Target, an HTH cro/C1-type domain-containing protein from Sinomicrobium (possibly a single domain of it): MDKNDFNRLLGSFVKARRLERKWSQSVLAARAGNNYQNISAIERGEVSPTLYWICEKLAPALETDPKEFISELFSYMAKERAGRK

Starting nanobody: EVQLVESGGGVVQPGGSLRLSCVASRIEVRDSSMAWYRQTPGNQRDWLATIYLLGGTTYADSVKGRFTVSRDNAKNTVYLQMNSLRPEDTALYYCRDVFSDYWGQGTLVTVSS

Computed backbone of the complex, before any changes:
Amino acid sequence: MDKNDFNRLLGSFVKARRLERKWSQSVLAARAGNNYQNISAIERGEVSPTLYWICEKLAPALETDPKEFISELFSYMAKERAGRK
Amino acid sequence: EVQLVESGGGVVQPGGSLRLSCVASRIEVRDSSMAWYRQTPGNQRDWLATIYLLGGTTYADSVKGRFTVSRDNAKNTVYLQMNSLRPEDTALYYCRDVFSDYWGQGTLVTVSS
């Protein structure tokens, strides 16, 4: 998996977690201490957020333990790679 | 193939409680992330709660503090404890394996005065 594919899958995962809660990108941004333009860029797969930001800002903003967030992300990515043939 | 069977729905007065069950076959709930959804006629299914692989839980704002998801690995079952029920909680309730398209048939909850 290259970096662009990783960022795309991370972005779709984050978007799905936000949409489940019926939140706008602005709501997620406010909860994560960020702006909506950065949330939008992450969701489009255009930037690579740091592990620090994912674990200390993003996962808590989504009310998810960081260990569970990372585990779910990798499960999602593994399933997406298996289904993309 | 995965099978999920919901049960425990019924009619209850506002403020009442119900516990829904979701019995799984052909998967192990200990190795899965499981979620509860509900649906009213003419609307999309709304996400309510997830229990993650490591046992952590998360909830939609509309049910936080009133609903609790849990699982019993020995019975291969996921539960949704619903307290302080309101008329707007009336819906068909489904469980789902988060990373598959497998859904149960649903169990109906009616909250009426």

The site comprised a helix and loop at target residues 13 to 23 and a mostly helical stretch from Leu62 to Lys79. The nanobody's CDR2 lay against target Thr64 and Glu68, its CDR3 reached Ser75 and Lys79, and its framework met Arg21, Lys22 and Trp23. All structures and binding outcomes here were computed, not measured.

Each step made swaps in the reference, the best binder up to that point. Numbering is sequential along each chain, not an antibody scheme.

## Step 1: positions 53 and 99

Leu53 in CDR2 grazed target Glu68, Ser71 and Glu72. Phe99 in CDR3 packed against target Glu72, Ser75 and Tyr76, its backbone hydrogen-bonded to Lys79. With Leu53His and Phe99Leu, the binder ended up stronger in the prediction and became the reference.

His53 hydrogen-bonded to target Ser71, suggesting that a polar ring suited that spot. Leu99 kept only the Ser75 and Lys79 contacts. Binder Tyr52 lost a hydrogen bond to target Thr64, and binder Leu54 stopped packing on target Lys67.

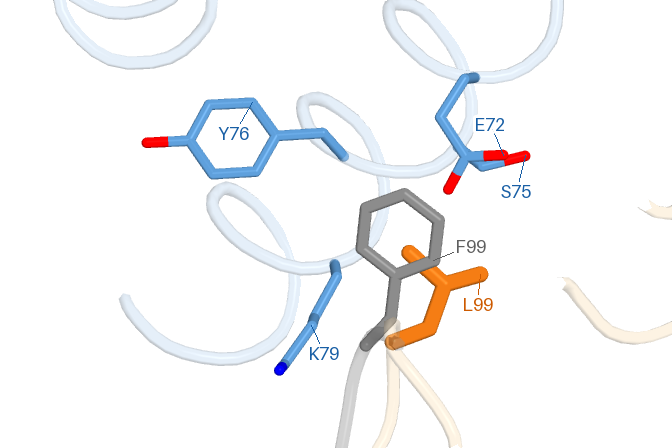
Phe99Leu, old side chain in gray and new in orange, with target Glu72, Ser75, Tyr76 and Lys79 in blue. In every panel, a dashed line is a polar contact in that particular model; some don't hold up in repeat predictions, and the text doesn't count them.

## Step 2: positions 56 and 99

The backbone of CDR2's Gly56 hydrogen-bonded to target Glu68, and Leu99 rested on target Ser75. Taken together, Gly56Asn and Leu99Ile appeared to strongly disfavor predicted binding.

The complex could not be modelled reliably. Glycine allows backbone shapes that other residues resist, so the loop may have needed it.

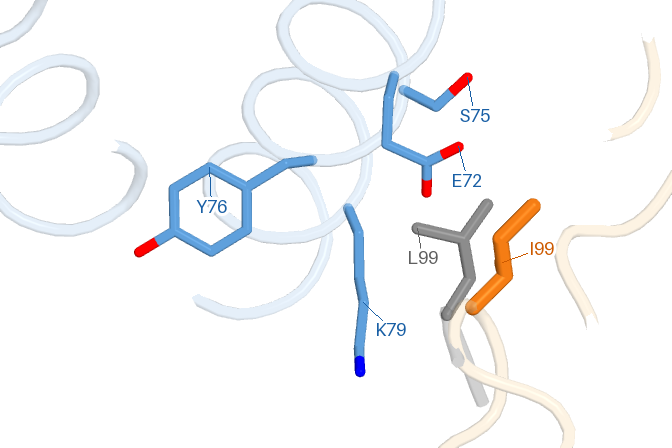
Leu99Ile overlaid on the reference pose, near target Glu72, Ser75, Tyr76 and Lys79.

## Step 3: positions 58 and 98

CDR2's Thr58 hydrogen-bonded to target Arg21 and the Glu63 backbone, while CDR3's Val98 brushed target Glu72 and Lys79. The binder was changed by Thr58Lys and Val98Trp, and severe predicted impairment followed.

No dependable pose emerged. Lysine would replace a short hydroxyl side chain with a positive charge near target Arg21, and tryptophan may have been too bulky.

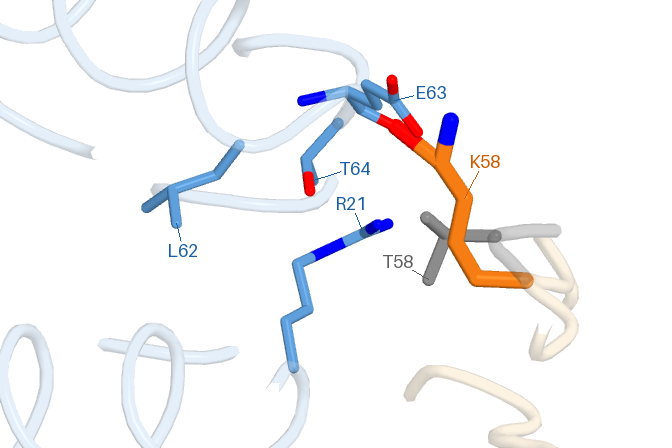
Thr58Lys with target Arg21, Leu62, Glu63 and Thr64.

## Step 4: positions 98 and 101

In CDR3, Val98 and Asp101 both lightly touched target Lys79, and Val98 also grazed Glu72. Val98Met and Asp101Phe yielded a binder expected to grip far less firmly than the reference.

Met98 found no lasting contact, and Phe101 packed on target Lys79. That packing may have been a poor trade for a negative charge near the lysine.

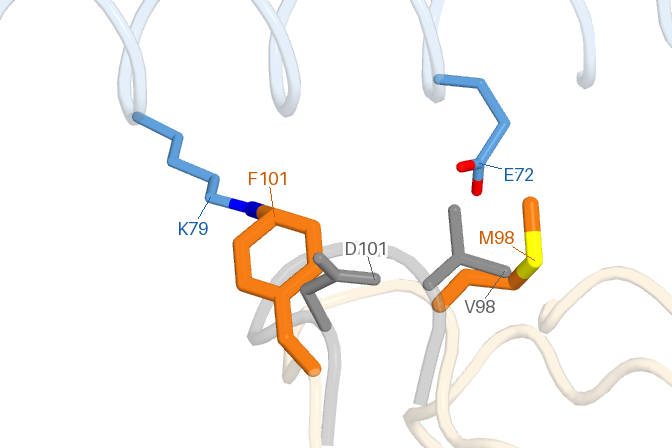
Asp101Phe and Val98Met with target Glu72 and Lys79.

## Step 5: positions 52 and 98

CDR2's Tyr52 packed against target Thr64, Glu68 and Glu72, while Val98 sat at the edge of contact. Carrying Tyr52Lys and Val98Asn, the binder was greatly impaired in modelled binding.

Its placement was uncertain. Despite the nearby glutamates, a flexible lysine perhaps could not replace the ring's broad surface.

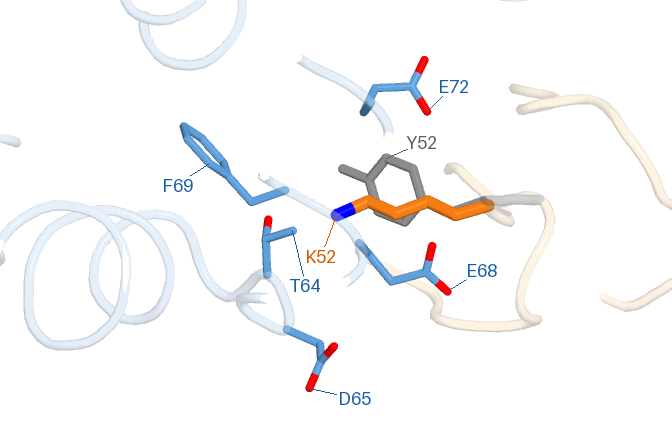
Tyr52Lys overlaid on the reference pose, near target Thr64, Glu68 and Glu72.

## Step 6: positions 55 and 59

Two CDR2 residues made backbone hydrogen bonds, Gly55 to target Glu68 and Tyr59 to target Arg21. Swapping in Gly55Pro and Tyr59Leu left a much weaker predicted binder.

The model gave no trustworthy complex. Proline has no backbone NH and restricts the chain, which plausibly disrupted the hold on target Glu68.

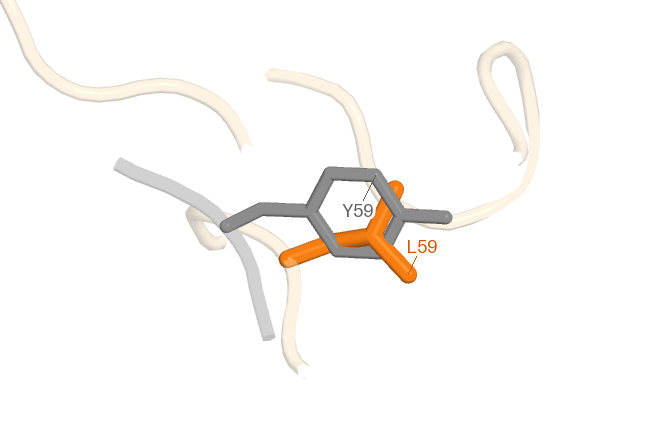
Tyr59Leu, with no target residue near enough to be drawn.

## Step 7: positions 54 and 55

Leu54 and Gly55 both bonded to target Glu68 through their backbones, and Leu54 also packed against it. As a pair, Leu54Ile and Gly55Leu appeared highly unfavorable to computed binding.

The pose was unresolved. A branch close to the backbone, next to a newly bulky residue, may have distorted the turn.

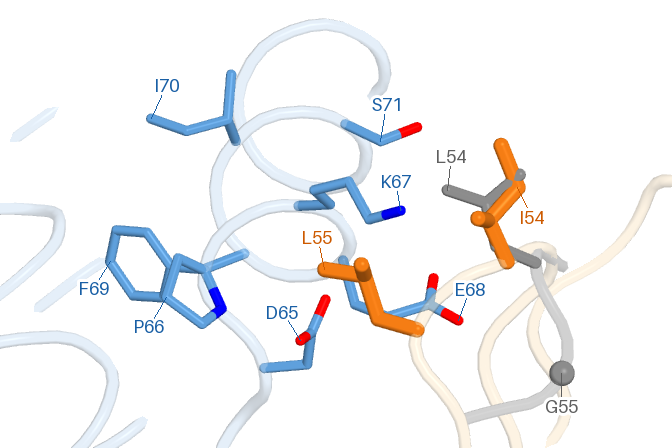
Gly55Leu and Leu54Ile overlaid on the reference pose, beside target residues Asp65 to Ser71.

## Step 8: positions 53 and 100

His53 hydrogen-bonded to target Ser71, and CDR3's Ser100 skimmed target Lys79. His53Leu and Ser100Glu were introduced, and the predicted result was impairment.

Leu53 only grazed the target, and Glu100 formed no salt bridge with target Lys79, though Leu54 regained its packing on target Lys67. Losing the Ser71 bond was a likely cost, consistent with step 1, but neither step changed position 53 alone.

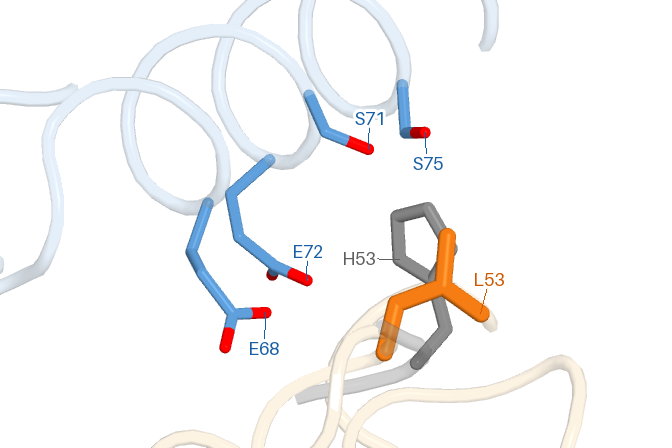
His53Leu with target Glu68, Ser71, Glu72 and Ser75.

## Step 9: positions 54 and 101

Leu54 packed on and bonded to target Glu68, and Asp101 lay just within reach of target Lys79. Leu54Gly and Asp101Gln gave a binder predicted to hold much more loosely than the reference.

No convincing pose was found. One swap removed a packing side chain and the other a complementary charge, and either could have mattered.

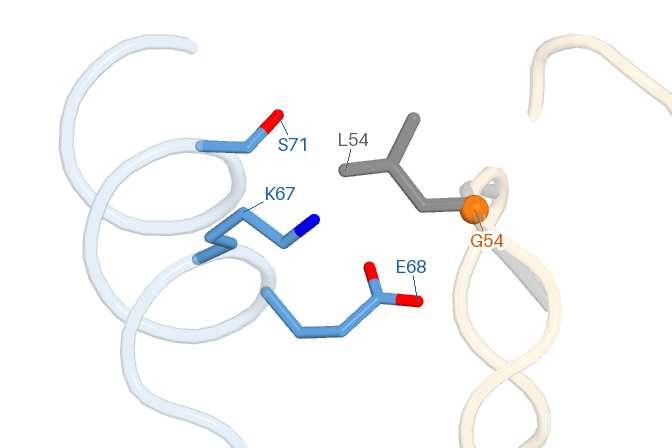
Leu54Gly overlaid on the reference pose, near target Lys67, Glu68 and Ser71.

## Step 10: positions 52 and 99

Tyr52 lay across target Thr64, Glu68 and Glu72, while Leu99 packed on target Ser75 and bonded to Lys79. With Tyr52Asn and Leu99Pro, modelled binding fell far below the reference.

The binder had no reliable placement. Asparagine offers less packing surface than a ring, and proline may have bent CDR3 unfavorably.

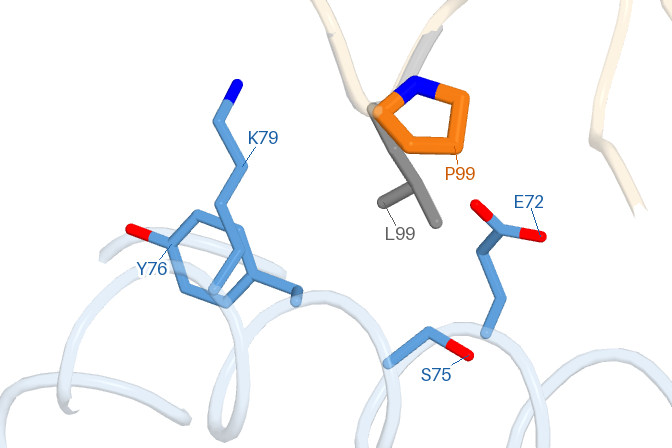
Leu99Pro overlaid on the reference pose, near target Glu72, Ser75, Tyr76 and Lys79.

## Step 11: positions 33 and 98

Ser33 in CDR1 hydrogen-bonded to target Glu72, which Val98 only brushed. Once Ser33Tyr and Val98His were swapped in, the binder ended up far weaker in the prediction.

The docking was too uncertain to assign contacts. Two new rings may have crowded the space around target Glu72.

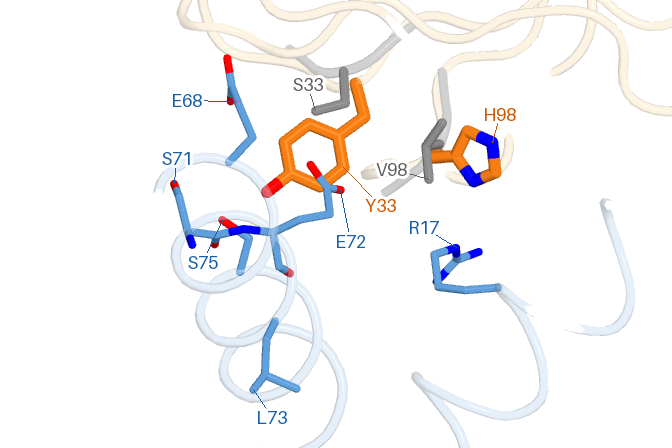
Ser33Tyr and Val98His overlaid on the reference pose, near target Arg17, Glu68, Glu72 and Ser75.

## Step 12: positions 56 and 59

The backbones of Gly56 and Tyr59 bonded to target Glu68 and Arg21, respectively. In combination, Gly56Tyr and Tyr59Arg appeared to weigh heavily against predicted binding.

No credible pose resulted. Tyrosine could have strained the CDR2 turn, and arginine added positive charge near target Arg21.

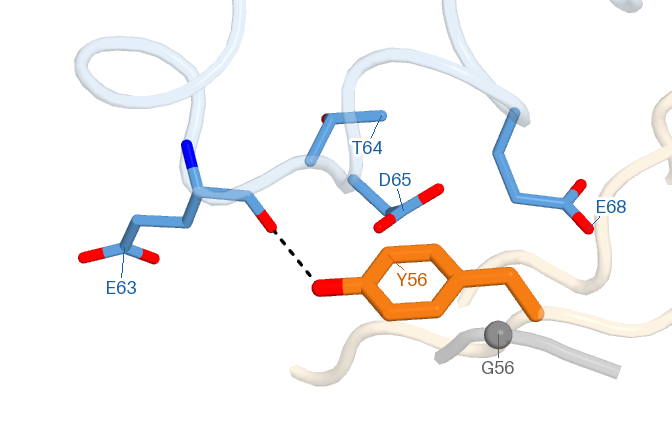
Gly56Tyr with target Glu63, Thr64, Asp65 and Glu68.

## Step 13: positions 59 and 99

Tyr59's backbone bonded to target Arg21, and Leu99 packed on target Ser75. The binder received Tyr59Asn and Leu99Val, and a loss of computed binding followed.

Asn59 merely skimmed target Arg21 and Glu63. Val99 kept the backbone bond to target Lys79 but no longer packed on Ser75, probably being too short. Leu54's renewed packing on target Lys67 apparently did not compensate.

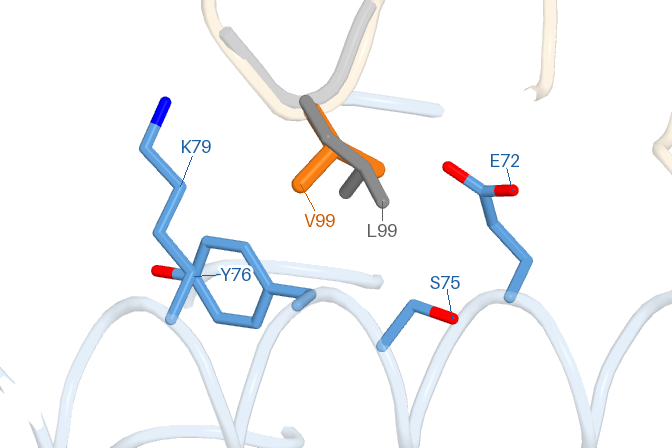
Leu99Val with target Glu72, Ser75, Tyr76 and Lys79.

## Step 14: positions 33 and 53

Ser33 and His53 hydrogen-bonded to target Glu72 and Ser71, respectively. Ser33Tyr and His53Asn yielded a binder with a far weaker expected grip than the reference.

The complex could not be placed with confidence. Step 11 shared Ser33Tyr, hinting that this position had little spare room.

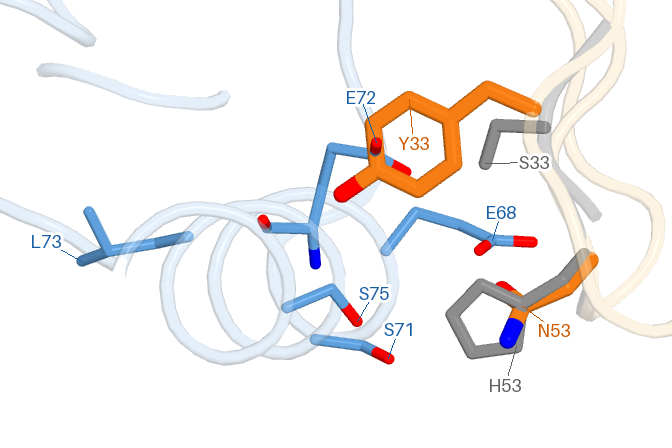
His53Asn and Ser33Tyr overlaid on the reference pose, near target Glu68, Ser71 and Glu72.

## Step 15: positions 52 and 99

Tyr52 packed on target Thr64, Glu68 and Glu72, and Leu99 on target Ser75. Carrying Tyr52Phe and Leu99Tyr, the binder was improved in predicted binding and became the reference.

Phe52 kept all three packing contacts, suggesting that the ring mattered more than the hydroxyl. Tyr99 packed on target Glu72 and Ser75 and hydrogen-bonded to Glu72, a plausible source of the gain. Leu54 again packed on target Lys67, while binder Arg96 came near the like-charged target Lys79.

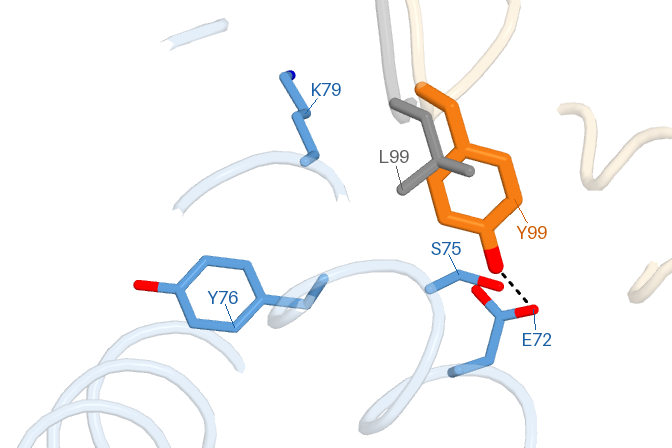
Leu99Tyr with target Glu72, Ser75, Tyr76 and Lys79.

## Step 16: positions 28 and 98

CDR1's Glu28 had no lasting target contact, and Val98 grazed target Glu72 and Lys79. Swapping in Glu28Ala and Val98Arg produced a stronger predicted binder, which became the reference.

Ala28 also stayed out of contact. Arg98 formed salt bridges with target Glu20 and Glu72, despite lying close to target Arg17. Arginine's reach and charge probably explained the gain, since the largely uncharged replacements tried here had not helped, though no swap was tested alone.

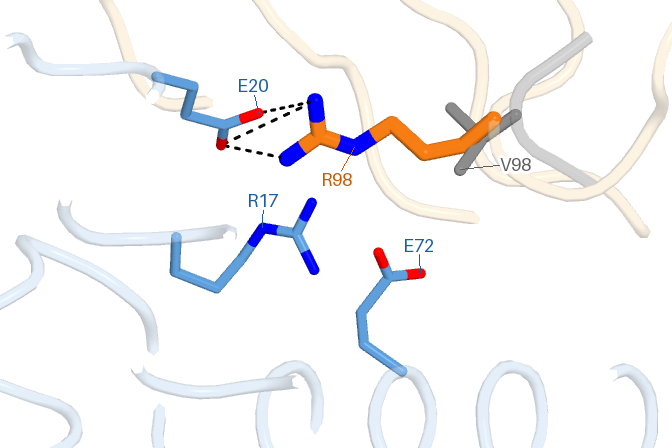
Val98Arg with target Arg17, Glu20 and Glu72.

## Step 17: positions 52 and 56

Phe52 packed on target Thr64, Glu68 and Glu72, and Gly56's backbone bonded to Glu68. Together, Phe52Leu and Gly56Asn appeared to sharply disfavor modelled binding.

No reliable pose remained. Every variant lacking either the ring at 52 or the glycine at 56 had fared badly, so both were suspect.

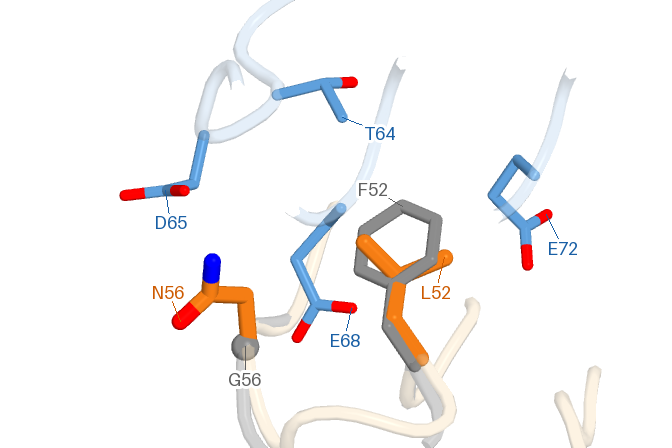
Phe52Leu and Gly56Asn overlaid on the reference pose, near target Thr64, Asp65, Glu68 and Glu72.

## The resulting design

The best design came from step 16 and carried Glu28Ala, Tyr52Phe, Leu53His, Val98Arg and Phe99Tyr. It was predicted to bind far better than the start, with moderate confidence in the interface.

Final nanobody: EVQLVESGGGVVQPGGSLRLSCVASRIAVRDSSMAWYRQTPGNQRDWLATIFHLGGTTYADSVKGRFTVSRDNAKNTVYLQMNSLRPEDTALYYCRDRYSDYWGQGTLVTVSS

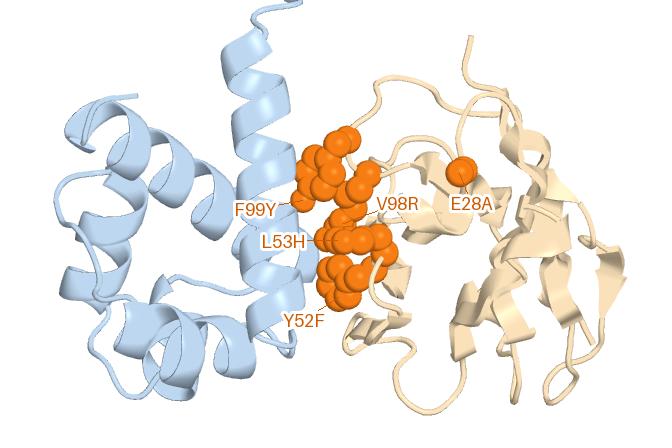
The final complex, target in pale blue and binder in pale orange, with side chains that differ from the start as orange spheres.

## What the target wanted

The predictions favored a binder built around two target glutamates. Glu68 was held by the backbone of binder Leu54, Gly55 and Gly56, with an aromatic ring at 52 packed alongside. Glu72 took hydrogen bonds from a small Ser33 and from Tyr99, which also packed on target Ser75 and Tyr76. A long, positive Arg98 bridged target Glu72 and Glu20. Histidine at 53 accompanied better predictions, although its bond to target Ser71 was not among the final contacts.

Binder Thr58 and Tyr59 bonded to target Arg21, and binder Asp101 finally formed a salt bridge with target Lys79. Framework residues were never varied: Asp46 paired with target Lys22, Trp47 packed on Glu20 and Arg21, Asp61 bonded to Trp23, and Lys64 paired with Glu63.

Because all swaps came in pairs, the cautions are inferences. The predictions favored keeping both CDR2 glycines, the ring at 52, and Leu54, Thr58, Tyr59 and Asp101. They favored avoiding bulk at 33, uncharged replacements at 98, and valine, isoleucine or proline at 99.